The target, cytidine deaminase: MTPTDSELLELAREAAQHAYAPYSDFPVGAALLFSNGRVVTGCNVENASFGLTICAERTAVTRAIISGEPNRSERPRIVAAAVVGLKAQPCYPCGACRQVLSEFGCERVIVAEHDRAHSVPFAELLPYAFGPDSL

The starting design, a 93-residue minibinder: GDIVEGPHLYVMDGGQLVPPLVRANPDGSPPTVDLYSLSGRHVATYSIDEMIARMRRAGDHHSAALLKALKKRLADPEKAAALRRHFRAMYFR

Here is the predicted structure of the unmutated complex.
Amino acid sequence: MTPTDSELLELAREAAQHAYAPYSDFPVGAALLFSNGRVVTGCNVENASFGLTICAERTAVTRAIISGEPNRSERPRIVAAAVVGLKAQPCYPCGACRQVLSEFGCERVIVAEHDRAHSVPFAELLPYAFGPDSL
Amino acid sequence: GDIVEGPHLYVMDGGQLVPPLVRANPDGSPPTVDLYSLSGRHVATYSIDEMIARMRRAGDHHSAALLKALKKRLADPEKAAALRRHFRAMYFR
């Protein structure tokens, strides 16, 4: 059973409650829907050295990878990435997280706008992606 | 100015993903953000306030909030000095 865009946003909003964001005071949550139907969530984890901060999307990706099958032969594919900032809407991924999502073929991003789901094709967010074929 | 944030954070500018460098100025002028292409070509320089505004307009609110927090840290000379030492130790040792 595939979750709706609104259901993915609610999972992202719930995940944001776990954020460690003492420096920005801006909790973010993410819910990633994979092509095999799995949903994995994440939240931002800040560091006193701001460059070591891990965004919600990256924590979700890392959790998805470690919890998936070992020795996989194919790259996991992200169908949709829902992202929610608790203090401002719409909240889009930062550039680093767009690159990370691109690595796994993300098709679309879902954000909250006036508390409603709004889906954006991923190509609109990172039109000149650096990928495996760039090497 | 001394670099106080490195290229591990990428931002969008004109549809391209570019790494920013945030520089603090000892003379008290406002911090700046330099953007370079992956080939090392200078793309743009923005004030930290303009970069924050650009991030907010693009909906990158988390990055904007962190950059605002960095601006606040850089306004304190002791914290700015600590950041300069930290950045040097992290990238140049």

The binder met the target at a site made of loops and short helical segments. Its second helix placed H61 and H62 against target F26, then ran past target F50 with L66, A69, L70 and R73. Just before that helix, binder G59 formed a backbone hydrogen bond with target Y92. The binder's first two strands lay along the target helix bearing G95, A96, R98 and Q99.

All structures were predicted, and each effect described here comes from a computed assessment of the interface, not a measurement.

## Design 1: positions 8 and 16

H8->Y/Q16->Y, in the loop before the first strand and in the second strand, was predicted to be neutral. Y8 rested against target G51 as the histidine had, one flat ring standing in for another. Y16 made fuller contact with target Y128 than the glutamine did, but this aromatic pairing brought no evident advantage. The starting design was retained.

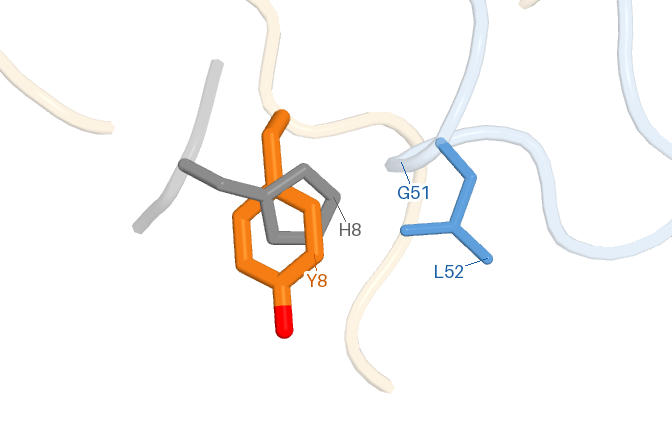
H8->Y beside target G51 and L52, with the old side chain in gray, the new one in orange and target residues in blue. Dashes in these pictures mark polar contacts in a single prediction; a bond that most other predictions lack is treated as absent in the text.

## Design 2: positions 8 and 15

With H8->L/G15->Q, predicted binding was essentially unchanged. Leucine only grazed target F50 and G51, loosening the histidine's contact with the latter. In the second strand, Q15 stayed at the fringe of target P127 and Y128, like the glycine. A ring at position 8 thus appeared dispensable. Neither replacement was kept.

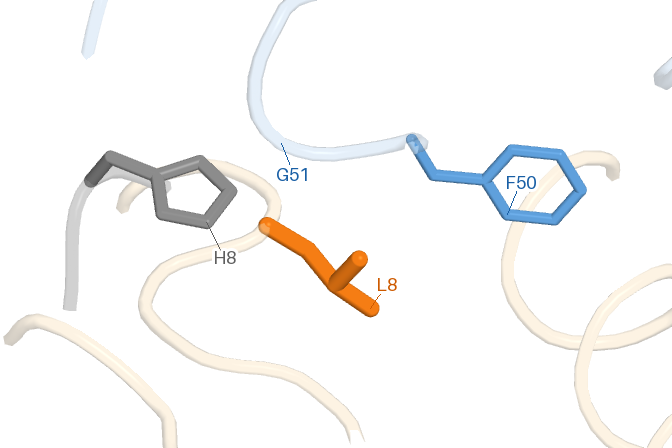
H8->L near target F50 and G51, with the old binder superimposed on the new pose.

## Design 3: positions 70 and 73

L70->Y/R73->E, both in the second helix, was predicted to be deleterious and was dropped. Y70 preserved the leucine's contact with target F50. R73 had lain against that ring and hydrogen-bonded to the backbone of target A48, whereas E73 found no stable partner. Binder M12 also lost target R98. Glutamate is shorter than arginine and cannot donate a hydrogen bond to a carbonyl, which may explain the result, although the bulkier Y70 could have contributed.

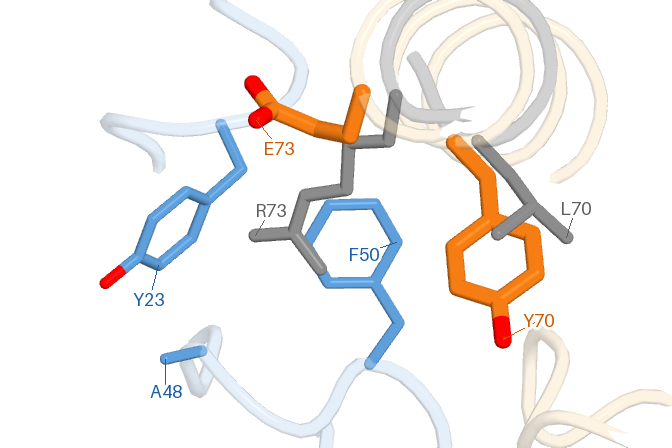
L70->Y/R73->E with target Y23, A48 and F50.

## Design 4: positions 5 and 59

Predicted binding was far weaker after the loop replacements E5->N/G59->Y, which were discarded. E5 had brushed target F50 and G51, and G59 had bonded to the backbone of target Y92. The variant could not be placed reliably, so its contacts offered no explanation. Glycine permits backbone angles that other residues adopt poorly, and the loop leading into the second helix may have needed that freedom.

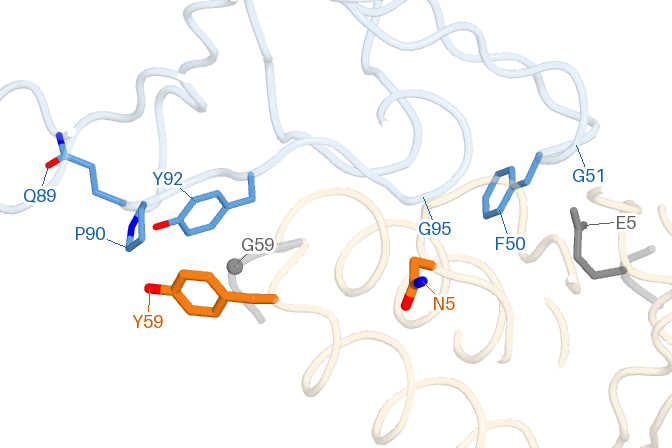
E5->N/G59->Y with target residues including F50, G51, P90 and Y92.

## Design 5: positions 10 and 15

The calculation was indifferent to Y10->I/G15->N, one replacement in each of the first two strands. Y10 had covered target A96, while the smaller isoleucine only skimmed target G95. N15 gave up the glycine's faint contacts, and binder H61 lost target C91. These contacts seemed to contribute little, and the starting design remained in place.

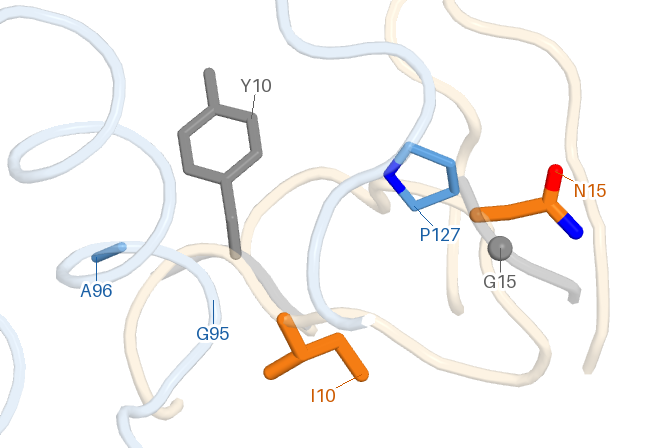
Y10->I/G15->N with target G95, A96 and P127.

## Design 6: positions 10 and 15 again

Y10->L/G15->V was also predicted to be neutral and was not kept. Leucine, like isoleucine, traded target A96 for a light touch on target G95, and V15 had no persistent contact. Binder H8 left target G51, and binder M12 left target R98 and L126. Tolerance of these losses suggested that the side chains around the first strand were not the main anchors.

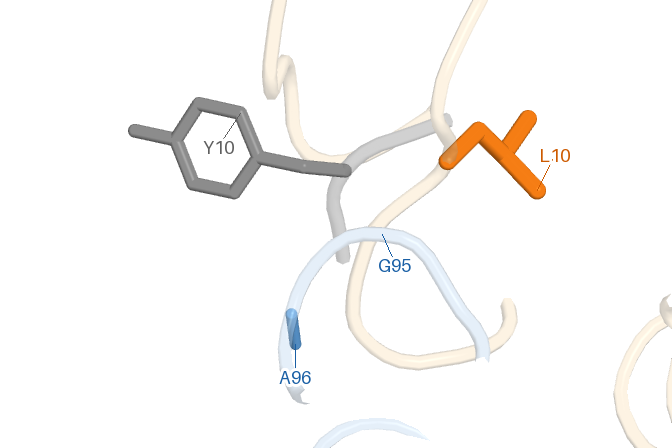
Y10->L beside target G95 and A96.

## Design 7: positions 3 and 19

Predicted binding was stronger with I3->L/P19->R, in the N-terminal loop and the second strand. Neither position held a steady contact with the target before or after. Instead, binder L9 settled against target G95 and A96 and formed a backbone hydrogen bond with the former, while binder H8 lost target G51 and binder M12 lost target R98 and L126.

The effect was presumably indirect. Replacing proline frees the backbone and restores an amide hydrogen, which might have let the strands resettle, but the two replacements were not tested separately. Both were carried forward in the best design so far.

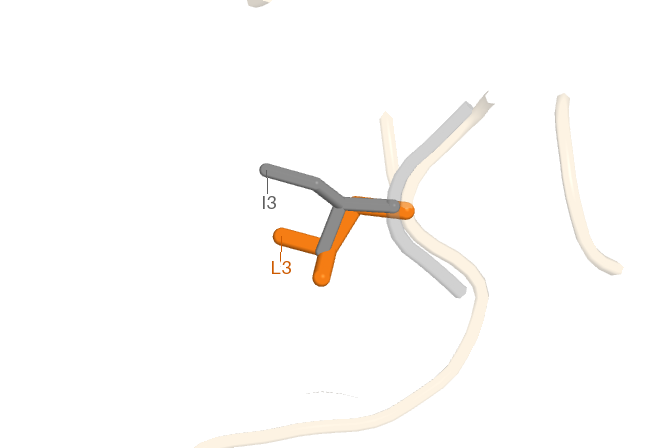
I3->L, with no target residue near enough to be shown.

## Design 8: positions 59 and 86

G59->I/H86->S was strongly disfavored by the calculation relative to design 7. Beforehand, G59 had bonded to target Y92, and H86, in the third helix, had touched and hydrogen-bonded to target S49. No trustworthy arrangement emerged for the variant. A beta-branched residue is a restrictive substitute for a loop glycine, and serine lacks histidine's reach, so either replacement could have been responsible.

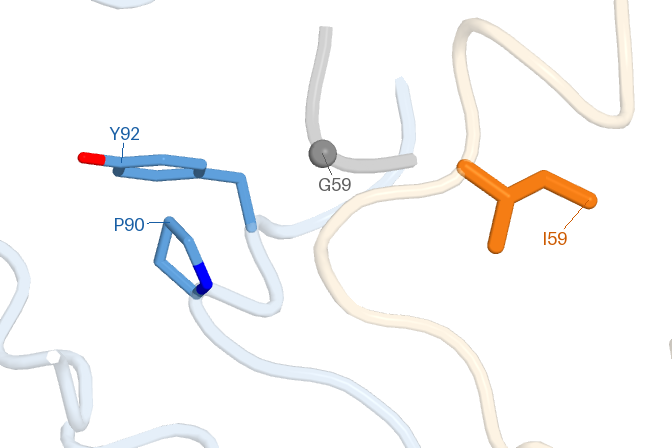
G59->I near target P90 and Y92, with the variant superimposed on the earlier design's pose.

## Design 9: positions 14 and 58

G14->R/A58->G, in the turn between the strands and in the first helix, left predicted binding about the same. R14 lost a glancing contact with target Y128, and G58 remained marginal to target Y92 and R98. Binder E5 left target F50. Binder L9 lost its backbone bond to target G95, but binder Y10 gained one to target A96, so one pairing may have compensated for the other. Design 7 was retained.

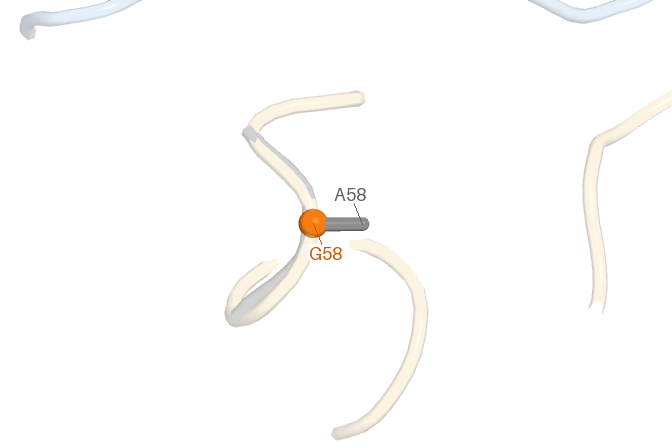
A58->G, with no target residue within drawing distance.

## Design 10: positions 5 and 59 again

The design carrying E5->A/G59->R was predicted to bind far more weakly and was set aside. In design 7, E5 lay against target F50 and hydrogen-bonded to the backbone of target G51; alanine did neither. R59 kept the backbone bond to target Y92 and added contact with that residue and target P90. Farther along, however, binder L66 lost target T53, and binder R73 lost target A48 and F50.

A side chain at position 59 may have displaced the second helix. Every design that replaced this glycine fared much worse, though each also carried another replacement.

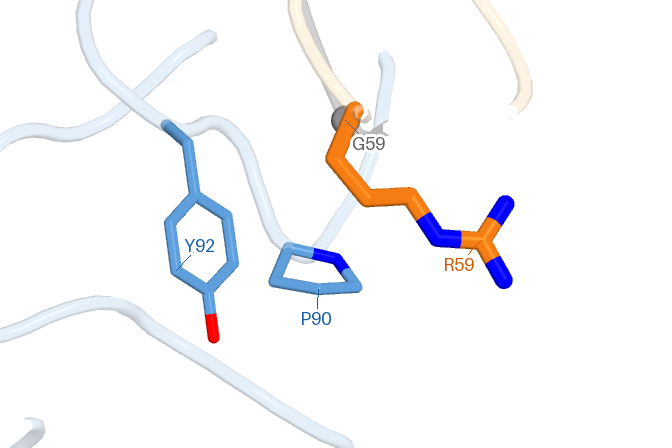
G59->R beside target P90 and Y92.

## Design 11: positions 5 and 65

E5->L/A65->Q was predicted to be strongly deleterious, leaving design 7 in place. L5 lost the glutamate's contacts. Q65, in the second helix, stayed against target S24 and F26 and added a hydrogen bond to the serine's backbone. Binder L9 came away from target G95 and A96, while binder Y10 and M12 resumed their starting contacts. The new bond may not have repaid the cost of burying a polar amide, but the changes near the N terminus were another possible cause.

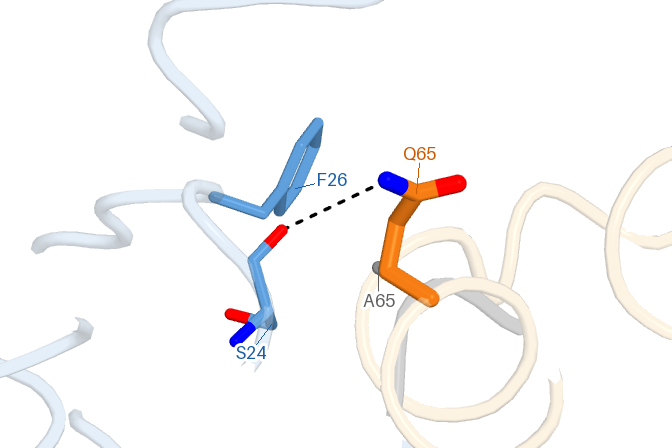
A65->Q beside target S24 and F26.

## Design 12: positions 5 and 73

No appreciable change in predicted binding followed E5->I/R73->Y, and it was not adopted. I5 also lost the glutamate's contacts, and binder L66 left target T53. Y73 gave up the hydrogen bond to target A48 but lay against target Y23 and F50, so aromatic contact plausibly substituted for the arginine's interactions. Unless Y73 masked a penalty, E5 was dispensable, which pointed toward positions 59 and 65 in the two preceding designs.

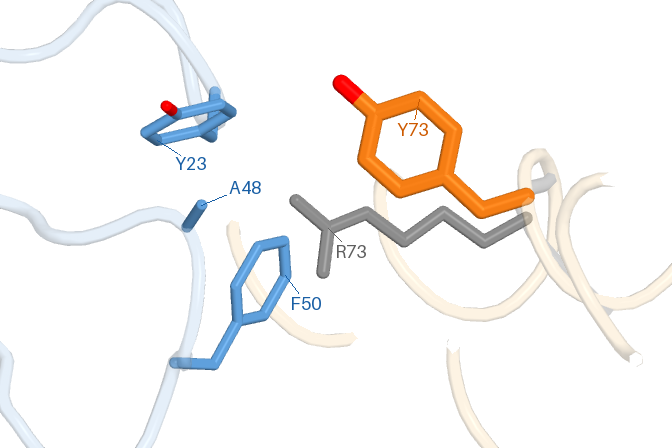
R73->Y with target Y23, A48 and F50.

## Design 13: positions 15 and 62

Predicted binding was weaker with G15->W/H62->L than with design 7. H62 had fitted against target F26, V28 and N44 and hydrogen-bonded to target N44 and E46. Leucine, with no polar side-chain atoms, made only loose contacts there. W15 gained firmer contact with target P127 and Y128, and binder E5 shifted from target F50 toward S49 and G51. Loss of the histidine's polar fit was the likeliest cause, and neither replacement was kept.

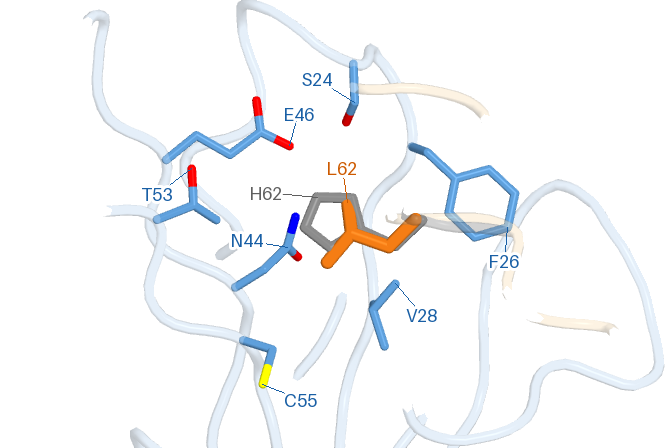
H62->L among target residues including F26, V28, N44 and E46.

## Design 14: positions 8 and 14

The calculation favored H8->P/G14->D, which joined the replacements of design 7 in the best design so far. P8 rested on target C94, as H8 had by this stage, and D14 was as peripheral to target Y128 as the glycine. Binder E5 exchanged target F50 for contact and a hydrogen bond with target S49, while binder L66 lost target T53.

These small shifts did not clearly explain the gain. Proline may have stiffened the loop next to binder L9, and aspartate often suits turns, but neither effect was isolated.

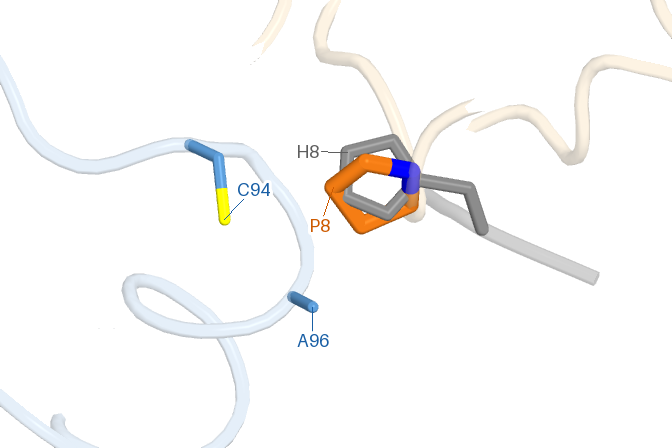
H8->P beside target C94 and A96.

## Design 15: positions 60 and 73

D60->L/R73->V made predicted binding far weaker than that of design 14 and was discarded. In the loop before the second helix, D60 had touched target C94, whereas leucine met target Y92 instead. The short V73 held neither target A48 nor F50. Binder L66 regained target T53, but binder E5 and V11 lost target S49 and R98, respectively. As in design 3, the decline accompanied loss of contact at position 73, although removing the loop aspartate may have mattered as much.

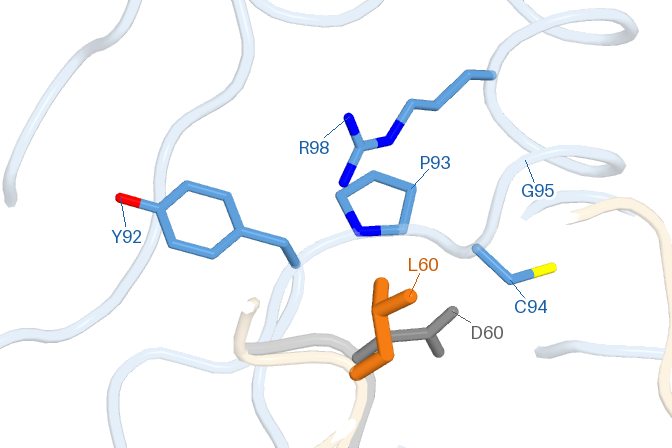
D60->L with target Y92, P93, C94, G95 and R98.

## Design 16: positions 10 and 15 revisited

Y10->Q/G15->Y was strongly disfavored by the calculation and was not carried forward. Y10 had by now only grazed target G95; Q10 lay against target G95 and A96 and formed a backbone bond with the latter. Y15 leaned on target P127. Meanwhile, binder P8 lost target C94, and binder L9 lost its contact and bond with target G95. A similar exchange of backbone bonds had been neutral in design 9, so it could not alone explain the result. Perhaps the proline-containing loop accommodated it less readily.

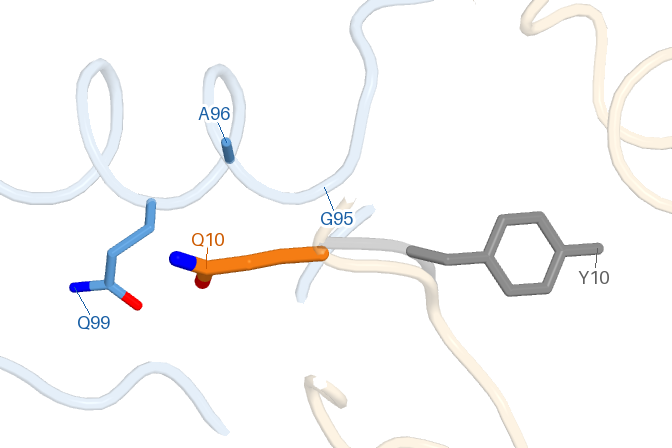
Y10->Q with target G95, A96 and Q99.

## Design 17: positions 14 and 65

D14->S/A65->L was predicted to be neutral and was not kept. S14 remained at the edge of target Y128, and L65 preserved the alanine's contacts with target S24 and F26. Binder L66 gained target Y23 and T53, while binder E5 and V11 lost target S49 and R98, respectively. Position 65 evidently had room for more than a methyl group, suggesting that any penalty from glutamine in design 11 owed more to polarity than to size.

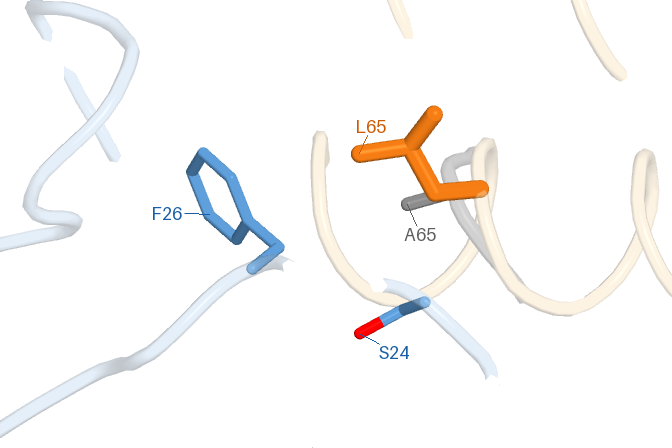
A65->L beside target S24 and F26.

## The resulting interface

Design 14 was the best overall, with far stronger predicted binding than the starting design and a confidently modelled interface. It carried I3->L/H8->P/G14->D/P19->R.

Its sequence: GDLVEGPPLYVMDDGQLVRPLVRANPDGSPPTVDLYSLSGRHVATYSIDEMIARMRRAGDHHSAALLKALKKRLADPEKAAALRRHFRAMYFR

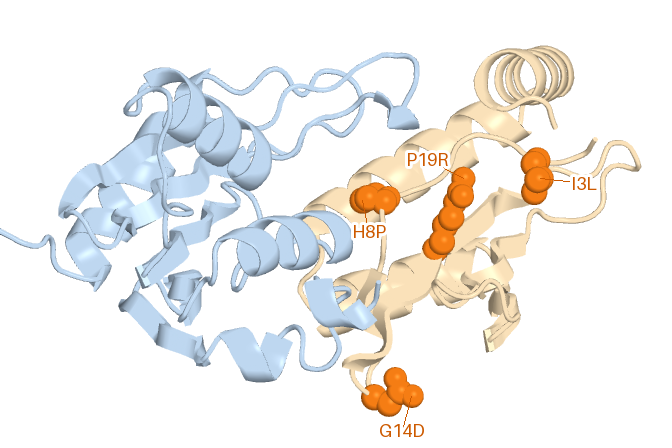
The whole final complex, with the target in pale blue, the binder in pale orange and side chains that differ from the start as orange spheres.

The predictions favored preserving the second helix and the loop leading into it. That meant glycine at binder position 59, bonded to the backbone of target Y92, followed by D60 against target C94 and a hydrogen-bonding histidine at 62 facing target N44 and E46. Nonpolar alanine or leucine suited binder position 65, and position 73 accepted arginine or tyrosine, both able to reach target F50. Binder H61 against target F26, and binder L66 and A69 against target F50, were never varied. Binder L70 and H86 were replaced only in disfavored pairs.

The predicted gains came from outside this core, apparently by adjusting how the N-terminal loop and strands met the target. In the favored arrangement, binder P8 lay on target C94, the backbone of binder L9 paired with target G95 and A96, and binder V11 and L17 supplied nonpolar contact near target R98 and Q99.

Because replacements came in pairs, individual preferences remained inferences. The calculation disfavored designs with a bulky residue at binder position 59, leucine at 60 or 62, glutamine at 65, glutamate or valine at 73, or Q10 combined with Y15. Adding aromatic contact at target P127 and Y128 never accompanied a predicted gain.